Engineer: The target is an EfeO-type cupredoxin-like domain-containing protein from Halobacteriovorax.

Target sequence: MMAFNSYSLEDTYLQGEKFDNPERLQSVIVTHEGFYPKVIQLFSGETLRLFVTSTTNKPSCLTIPQKSIFLSANKGQVTESTVVFPRPGVYEVNCPVGGIKGKIVVQEHPLVRRERIRREIASEKRVKIWRPRDE

Starting minibinder sequence: SDEAEDKAIAKVFKAKYQNDLKTAEEYREFVDEAVKFLRENGLDELAEIVEKLFNAFGQHIFPDELAEEEEG

The two are predicted to dock like this:
């Protein structure tokens, strides 16, 4: 049953990130005034696990358009979801129904930054050693 | 009112964020205190909603210790 055919690049990339990255947990309440909390912070590569409910009588939602995430938010009902943010950035969270907005701020993980700096140093040494030989 | 609910939710989430709840006992106590706070402020429906939310969260973190198994 196991095939050693390479996964697609996209599939392999997603699987590796899930196995290597810690899970960040966040409870969210949707209200008439907006999301609580309004800002969620995490590091790149983390998996965000959301627990979402609502205090409003009208059906509401939590969406992350850049991740194609849509969660229903119904009064007193808890909806769960997970999503991975491999790249740093600011991701909009919203619900168009109520015009409410929030954001997810993703920062570069310190360990990823250390590895990037290490590779940059090694790359500089390679360029420094290189000599043209066509003369 | 909606304003009172928003302020109470903000206090509860600020307290949750600021506390380092490392054990199931600490978490259970926090939830109980949050629910009590909300009920003392006349926000019984909100207290129920918050309790369900935080229990679901807690059961994910401490699955063996916060599971709801109460049958008489």
């Amino acid at each position: 049953m196991m095939a050693f055919n390479s996964y697609s690049l996209e599939d392999t990339y997603l699987q590796g990130e899930k196995f290597d990255n810690p899970e960040r947990l966040q409870s969210v309440i949707v209200t008439h005034e907006g999301f609580y909390p309004k800002v969620i912070q995490l590091f790149s590569g983390e998996t965000l696990r959301l627990f979402v409910t609502s205090t409003t009588n009208k059906p509401s939602c939590l969406t992350i358009p850049q991740k194609s995430i849509f969660l229903s938010a119904n009064k007193g009902q808890v909806t769960e979801s997970t999503v991975v943010f491999p790249r740093p950035g600011v991701y909009e969270v919203n619900c168009p129904v109520g015009g409410i907005k929030g954001k997810i701020v993703v920062q570069e993980h310190p360990l990823v930054r250390r590895e990037r700096i290490r590779r940059e140093i090694a790359s500089e040494k390679r360029v420094k050693i290189w000599r043209p030989r066509d003369e | 009112s909606d304003e009172a609910e928003d302020k109470a939710i903000a206090k509860v989430f600020k307290a949750k964020y600021q506390n380092d709840l490392k054990t199931a006992e600490e978490y259970r106590e926090f939830v109980d205190e949050a629910v009590k706070f909300l009920r003392e402020n006349g926000l019984d429906e909100l207290a129920e909603i918050v309790e369900k939310l935080f229990n679901a969260f807690g059961q994910h973190i401490f699955p063996d210790e916060l599971a709801e198994e109460e049958e008489g």

Analyst: Every structure and binding outcome here is a computational prediction, not a measurement.

Engineer: What does Leu53→Tyr do in the binder's third helix?

Analyst: Leu53 nestles among the target's Ser27, Ile29, Phe51, Thr53 and Val78. The variant scores far below the starting design, which remains the reference, our best design so far. No reliable binding pose emerges, probably because the larger ring cannot fit the space leucine fills.

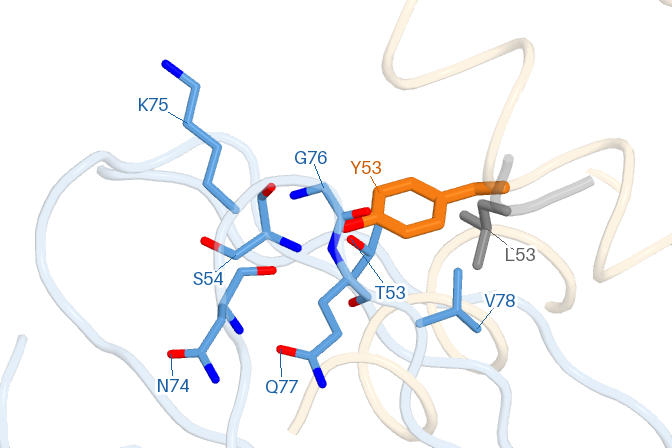
Leu53→Tyr overlaid on the reference pose, with the old side chain gray, the new one orange, and target residues including Thr53, Lys75 and Val78 blue. The close-ups each come from a single predicted structure, whose polar contacts are dashed; a bond that most other predictions lack is treated as absent in the text.

Engineer: And a smaller residue there, Leu53→Ala?

Analyst: That trims away most of the side chain touching target Ile29 and Phe51. It underperforms badly in silico, and the binder's placement becomes uncertain. A lone methyl group likely leaves this greasy patch poorly covered.

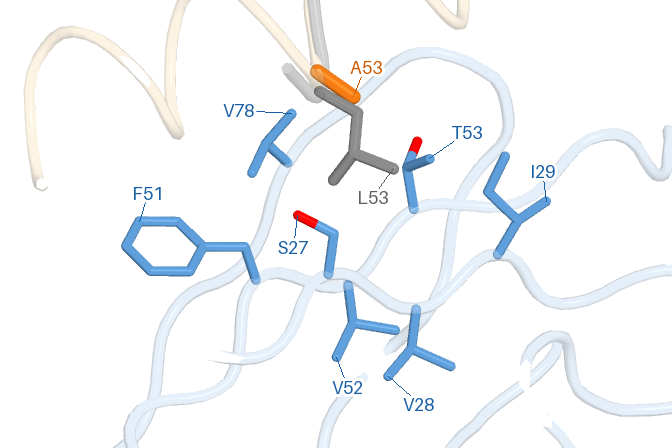
Leu53→Ala overlaid on the reference pose, near target Ile29, Phe51 and Val78.

Engineer: How about Leu53→Asn, closer to leucine in size?

Analyst: With an amide facing the same patch, this is expected to be a much weaker binder. No dependable pose is found. Burying polar groups is costly, so these swaps together suggest the position needs both leucine's size and its nonpolar character.

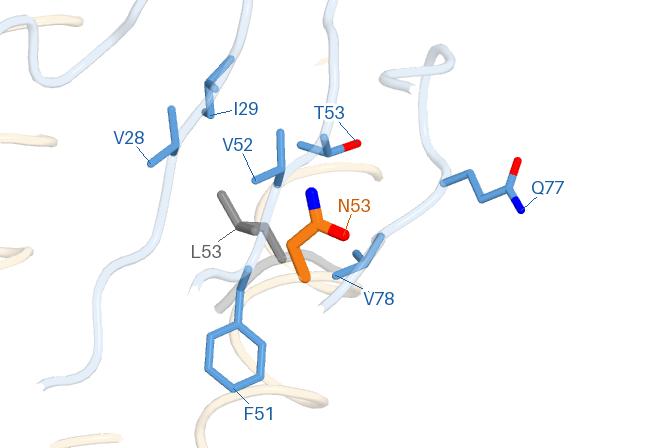
Leu53→Asn overlaid on the reference pose, near target Ile29, Phe51 and Thr53.

Engineer: What happens next door with Lys52→Tyr?

Analyst: Lys52 only grazes the target's Gly76 and Val78. The variant scores far below the reference and has no settled pose. Such light contacts hardly explain that, though a rigid ring may sit poorly beside this target loop.

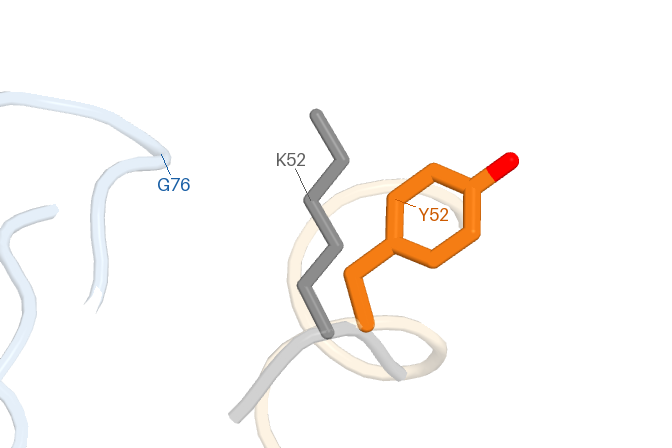
Lys52→Tyr overlaid on the reference pose, beside target Gly76.

Engineer: And Phe54→Ser, in the same helix?

Analyst: Phe54 rests against the target's Ser27. Serine underperforms by a wide margin in silico, leaving the docking unclear. The ring may also support the binder's own fold, which a small polar residue would struggle to do.

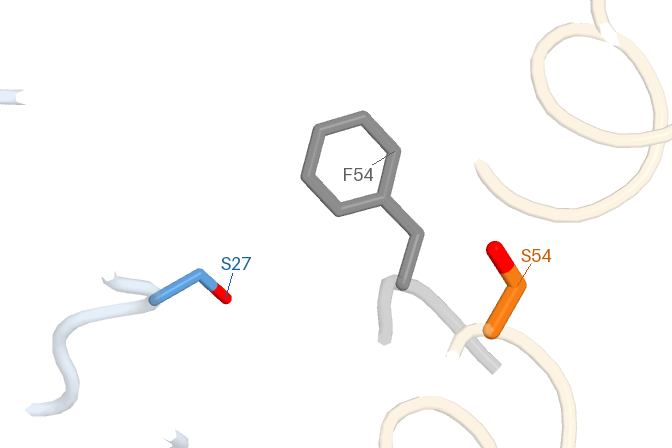
Phe54→Ser overlaid on the reference pose, beside target Ser27.

Engineer: What does Glu45→Gln change?

Analyst: Glu45, earlier in the third helix, lies against the target's Lys75 and forms a salt bridge with it. The variant scores far below the reference, without a trustworthy pose. Glutamine has nearly the same shape but no charge, which points to the lost attraction as the cause.

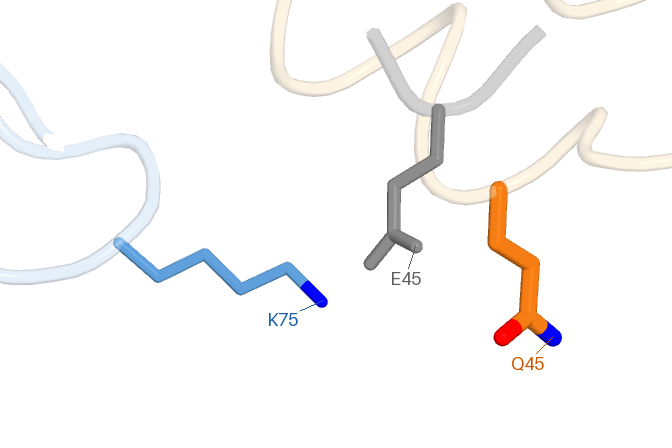
Glu45→Gln overlaid on the reference pose, beside target Lys75.

Engineer: What about Glu45→Ile?

Analyst: This gives target Lys75 a branched hydrocarbon in place of its acidic partner. A much weaker binder is expected, and its position is uncertain. Any packing along the lysine's stem apparently cannot replace the salt bridge.

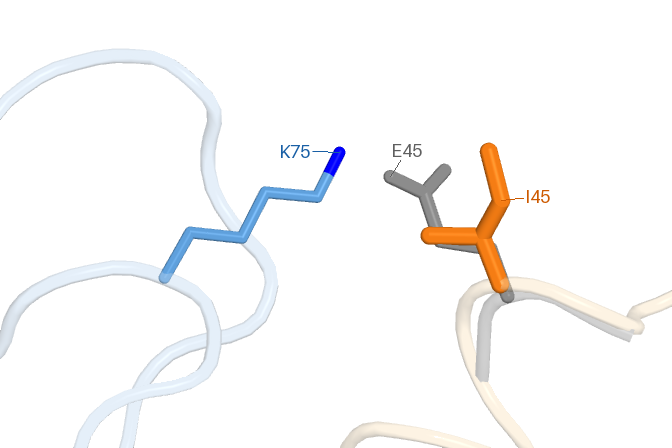
Glu45→Ile beside target Lys75.

Engineer: And Glu45→Trp?

Analyst: Here a broad ring replaces the acid paired with target Lys75. It underperforms heavily in silico, again with no clear pose. Polar, branched and aromatic replacements all remove the negative charge, so that is probably what matters.

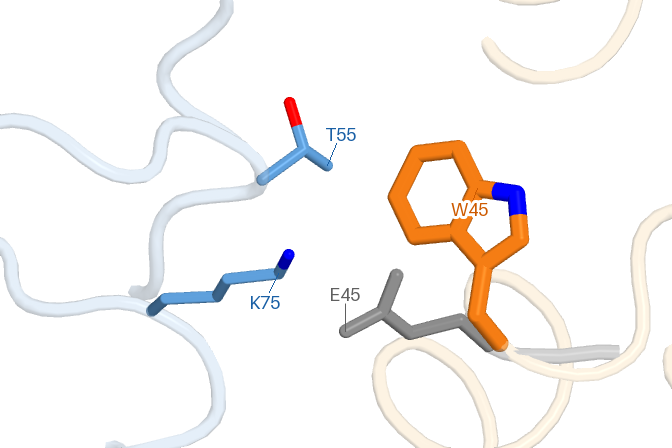
Glu45→Trp overlaid on the reference pose, near target Thr55 and Lys75.

Engineer: How does Lys52→Ser fare?

Analyst: It shortens the side chain that brushes target Gly76 and Val78. The variant scores far below the reference and cannot be placed with confidence. Taken with tyrosine, this suggests that something in lysine matters, perhaps its flexible hydrocarbon stem. Serine also tends to destabilize helices.

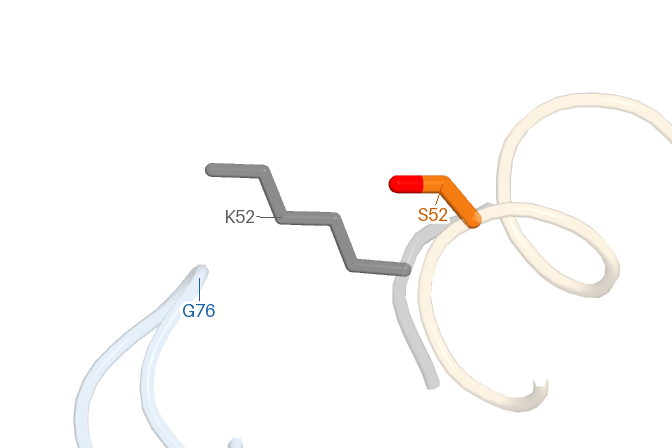
Lys52→Ser beside target Gly76.

Engineer: What about Tyr17→Gln, in the binder's first helix?

Analyst: Tyr17 has no consistent contact with the target. This variant outperforms the reference in silico and takes its place. Gln17 makes no lasting contact either, but the binder's Asp6 now touches target Tyr36. The helix may settle differently, although the contacts do not establish why.

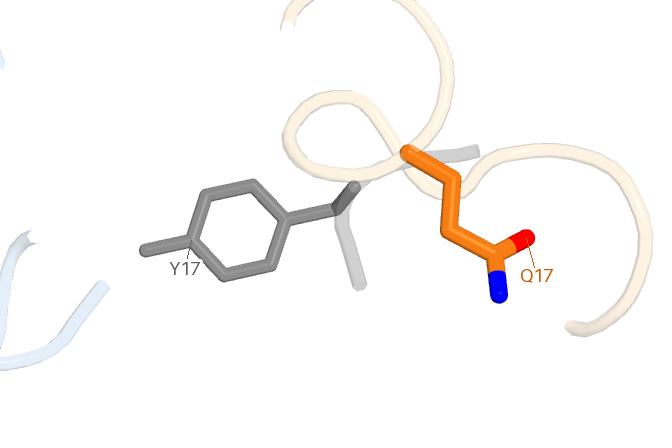
Tyr17→Gln with the earlier binder overlaid on the new pose, and no target residue close enough to show.

Engineer: With Gln17 carried forward, what does Ile61→Trp do?

Analyst: Ile61, in the third helix, touches the target's Leu25. The variant scores about level with the reference, so isoleucine stays. Tryptophan meets the same leucine, and its extra surface seems to find nothing more to cover.

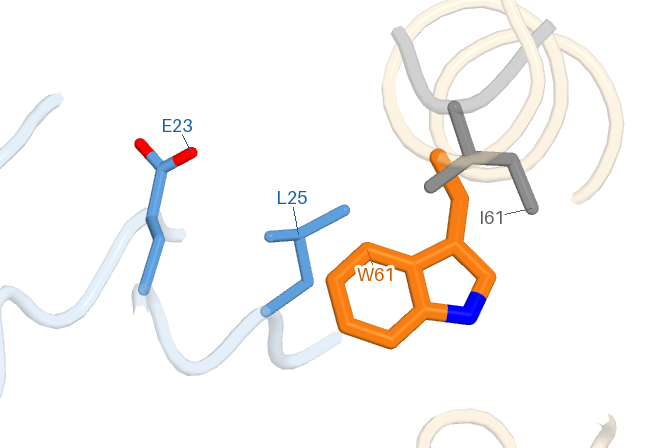
Ile61→Trp near target Glu23 and Leu25.

Engineer: And Phe13→Met?

Analyst: From the first helix, Phe13 lies across the target's Ser27, Val28, Ile29, Tyr36 and Pro37. The variant is expected to be a stronger binder and becomes the reference. Met13 keeps target Ser27, Ile29 and Tyr36 while giving up the others. A flexible chain may fit this surface more comfortably than a rigid ring, even while touching less of it.

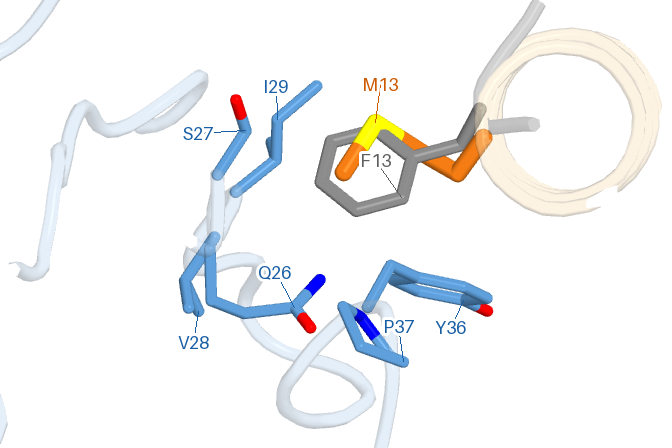
Phe13→Met near target Ser27, Val28, Ile29, Tyr36 and Pro37.

Engineer: On that Met13 and Gln17 background, what about Lys52→Leu?

Analyst: Lys52 still just skims target Gly76 and Val78. Leucine roughly matches the reference in silico and is not kept. It presses against target Gly76, Gln77 and Val78, but the binder's Ile49 loses target Thr53 and Gly76, so the changes may cancel. Since leucine is tolerated where serine and tyrosine are not, a helix-friendly aliphatic chain seems more important here than charge.

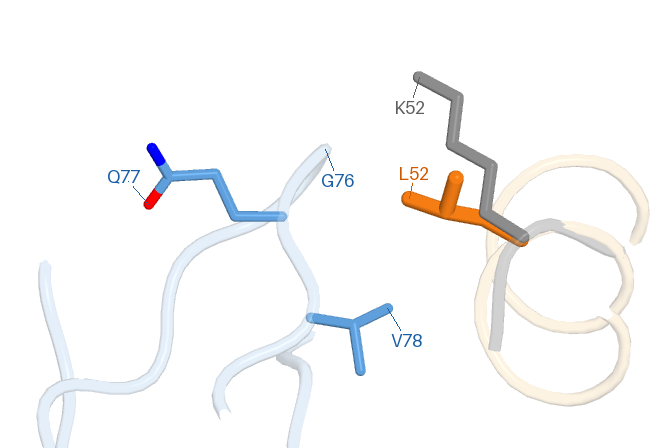
Lys52→Leu beside target Gly76, Gln77 and Val78.

Engineer: What does Met13→Ile do?

Analyst: Met13 sits against target Ser27, Ile29 and Tyr36. Predicted binding is essentially unchanged, and methionine stays. Isoleucine keeps those partners and adds target Pro37. Either aliphatic residue seems to suit the site, and reaching the proline brings no evident benefit.

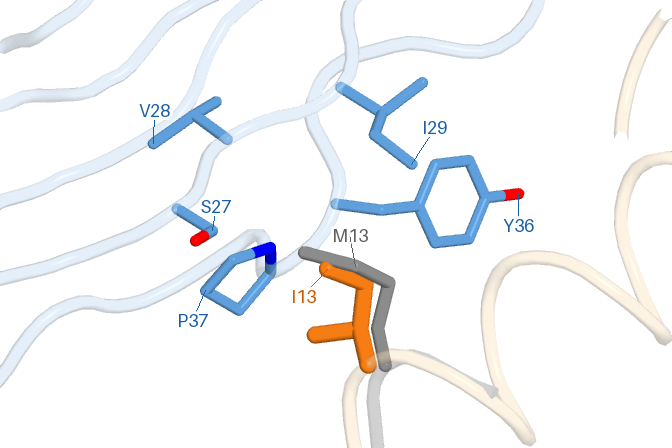
Met13→Ile near target Ser27, Ile29, Tyr36 and Pro37.

Engineer: And Ser1→Val, at the binder's amino terminus?

Analyst: Ser1 lies in a loop, with no persistent target contact. The variant scores below the reference and is dropped. Valine finds no steady partner either, so the contacts leave this unexplained.

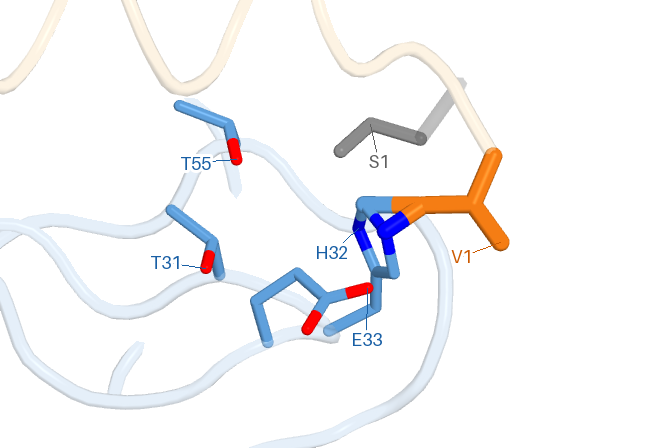
Ser1→Val with target Thr31, His32, Glu33 and Thr55.

Engineer: How about Phe57→Tyr?

Analyst: Phe57, in the third helix, covers the target's Leu25, Gln26 and Phe51. The variant and the reference score about the same, so phenylalanine remains. Tyrosine has the same partners, suggesting that the ring does the work and the hydroxyl adds little.

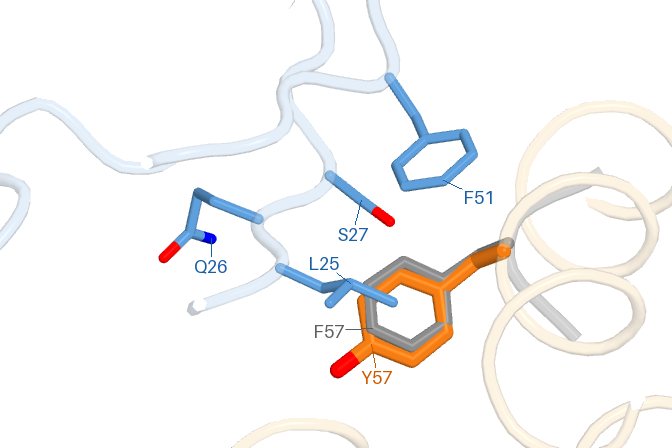
Phe57→Tyr near target Leu25, Gln26 and Phe51.

Engineer: What happens with Ile49→Met?

Analyst: Ile49, in the same helix, tucks against target Thr53, Thr55, Lys75 and Gly76. The variant is expected to be a far weaker binder, so the reference stands. Methionine retains target Thr55 and Lys75 but loses Thr53 and Gly76. Isoleucine's compact branch probably fills this spot in a way an unbranched chain cannot.

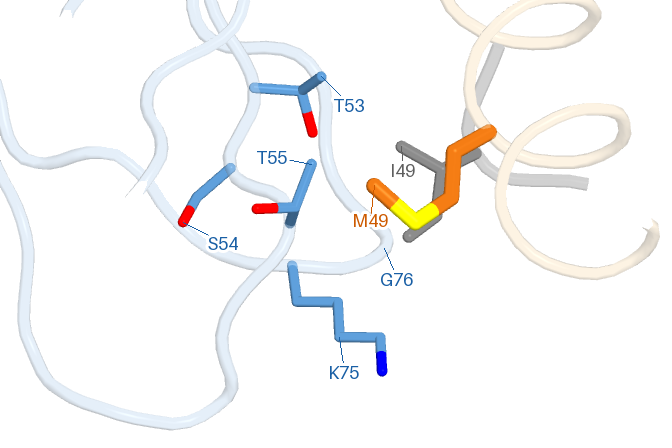
Ile49→Met near target Thr53, Thr55, Lys75 and Gly76.

Engineer: And Asp6→Glu?

Analyst: Asp6, in the first helix, touches the target's Glu33, bringing negative charges close together. In the current reference it no longer shows the contact with target Tyr36. The variant scores above the reference and replaces it. Glu6 still touches target Glu33, but also lies against Tyr36 and hydrogen-bonds to it. The extra methylene likely lets the acid reach the tyrosine while easing the repulsion.

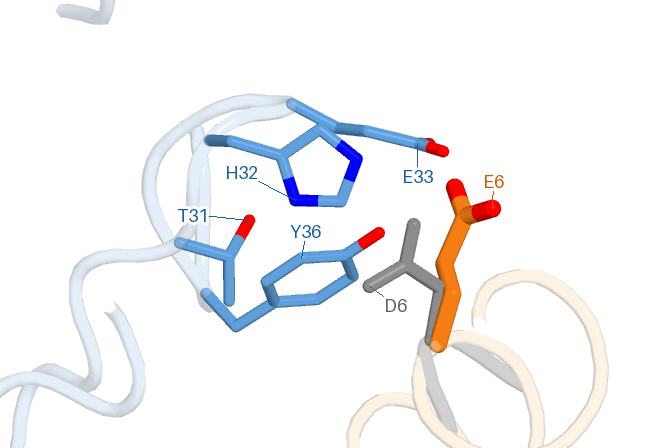
Asp6→Glu near target His32, Glu33 and Tyr36.

Engineer: Which design is best overall?

Analyst: The one carrying Tyr17→Gln, Phe13→Met and Asp6→Glu. It far outperforms the starting design in silico, and its interface is predicted with confidence.

Final sequence: SDEAEEKAIAKVMKAKQQNDLKTAEEYREFVDEAVKFLRENGLDELAEIVEKLFNAFGQHIFPDELAEEEEG

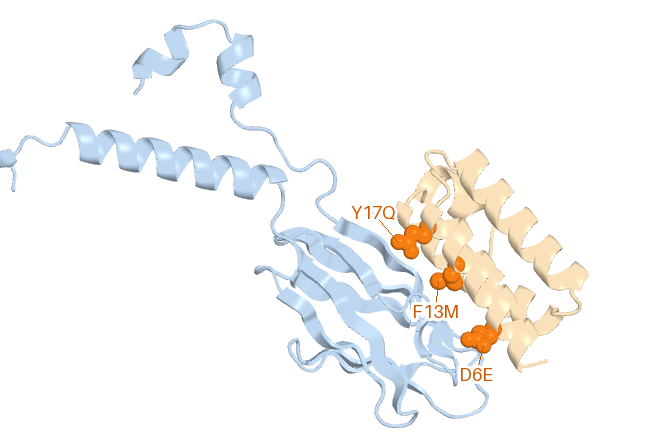
The whole final complex, with the target pale blue, the binder pale orange, and side chains that differ from the start as orange spheres.

Engineer: What does this target want from a binder?

Analyst: The predictions favor closely fitted nonpolar side chains across the target's strands, with polar partners for the neighboring loops. On the binder's third helix, that means leucine at 53 against target Ile29, Phe51 and Val78, branched isoleucine at 49 against target Thr53 and Gly76, and a negative charge at 45 for target Lys75. They also favor keeping Phe54 and an aliphatic stretch at 52, where the final design's lysine hydrogen-bonds to the backbone of target Gly76.

There is more latitude near target Leu25, where binder position 57 accepts phenylalanine or tyrosine and 61 accepts isoleucine or tryptophan. The binder's His60 hydrogen-bonds to target Arg49, though no swap tests its importance.

On the first helix, the predictions favor methionine or isoleucine at 13 over target Ile29 and Tyr36, and glutamate at 6, long enough to hydrogen-bond to that tyrosine. Away from steady contact, they prefer glutamine to tyrosine at 17 and serine to valine at 1, for unclear reasons.

The binder changes they argue most strongly against are removing the charge at 45, putting methionine at 49, using serine or tyrosine at 52, shrinking Phe54 to serine, and making 53 tiny, bulky or polar.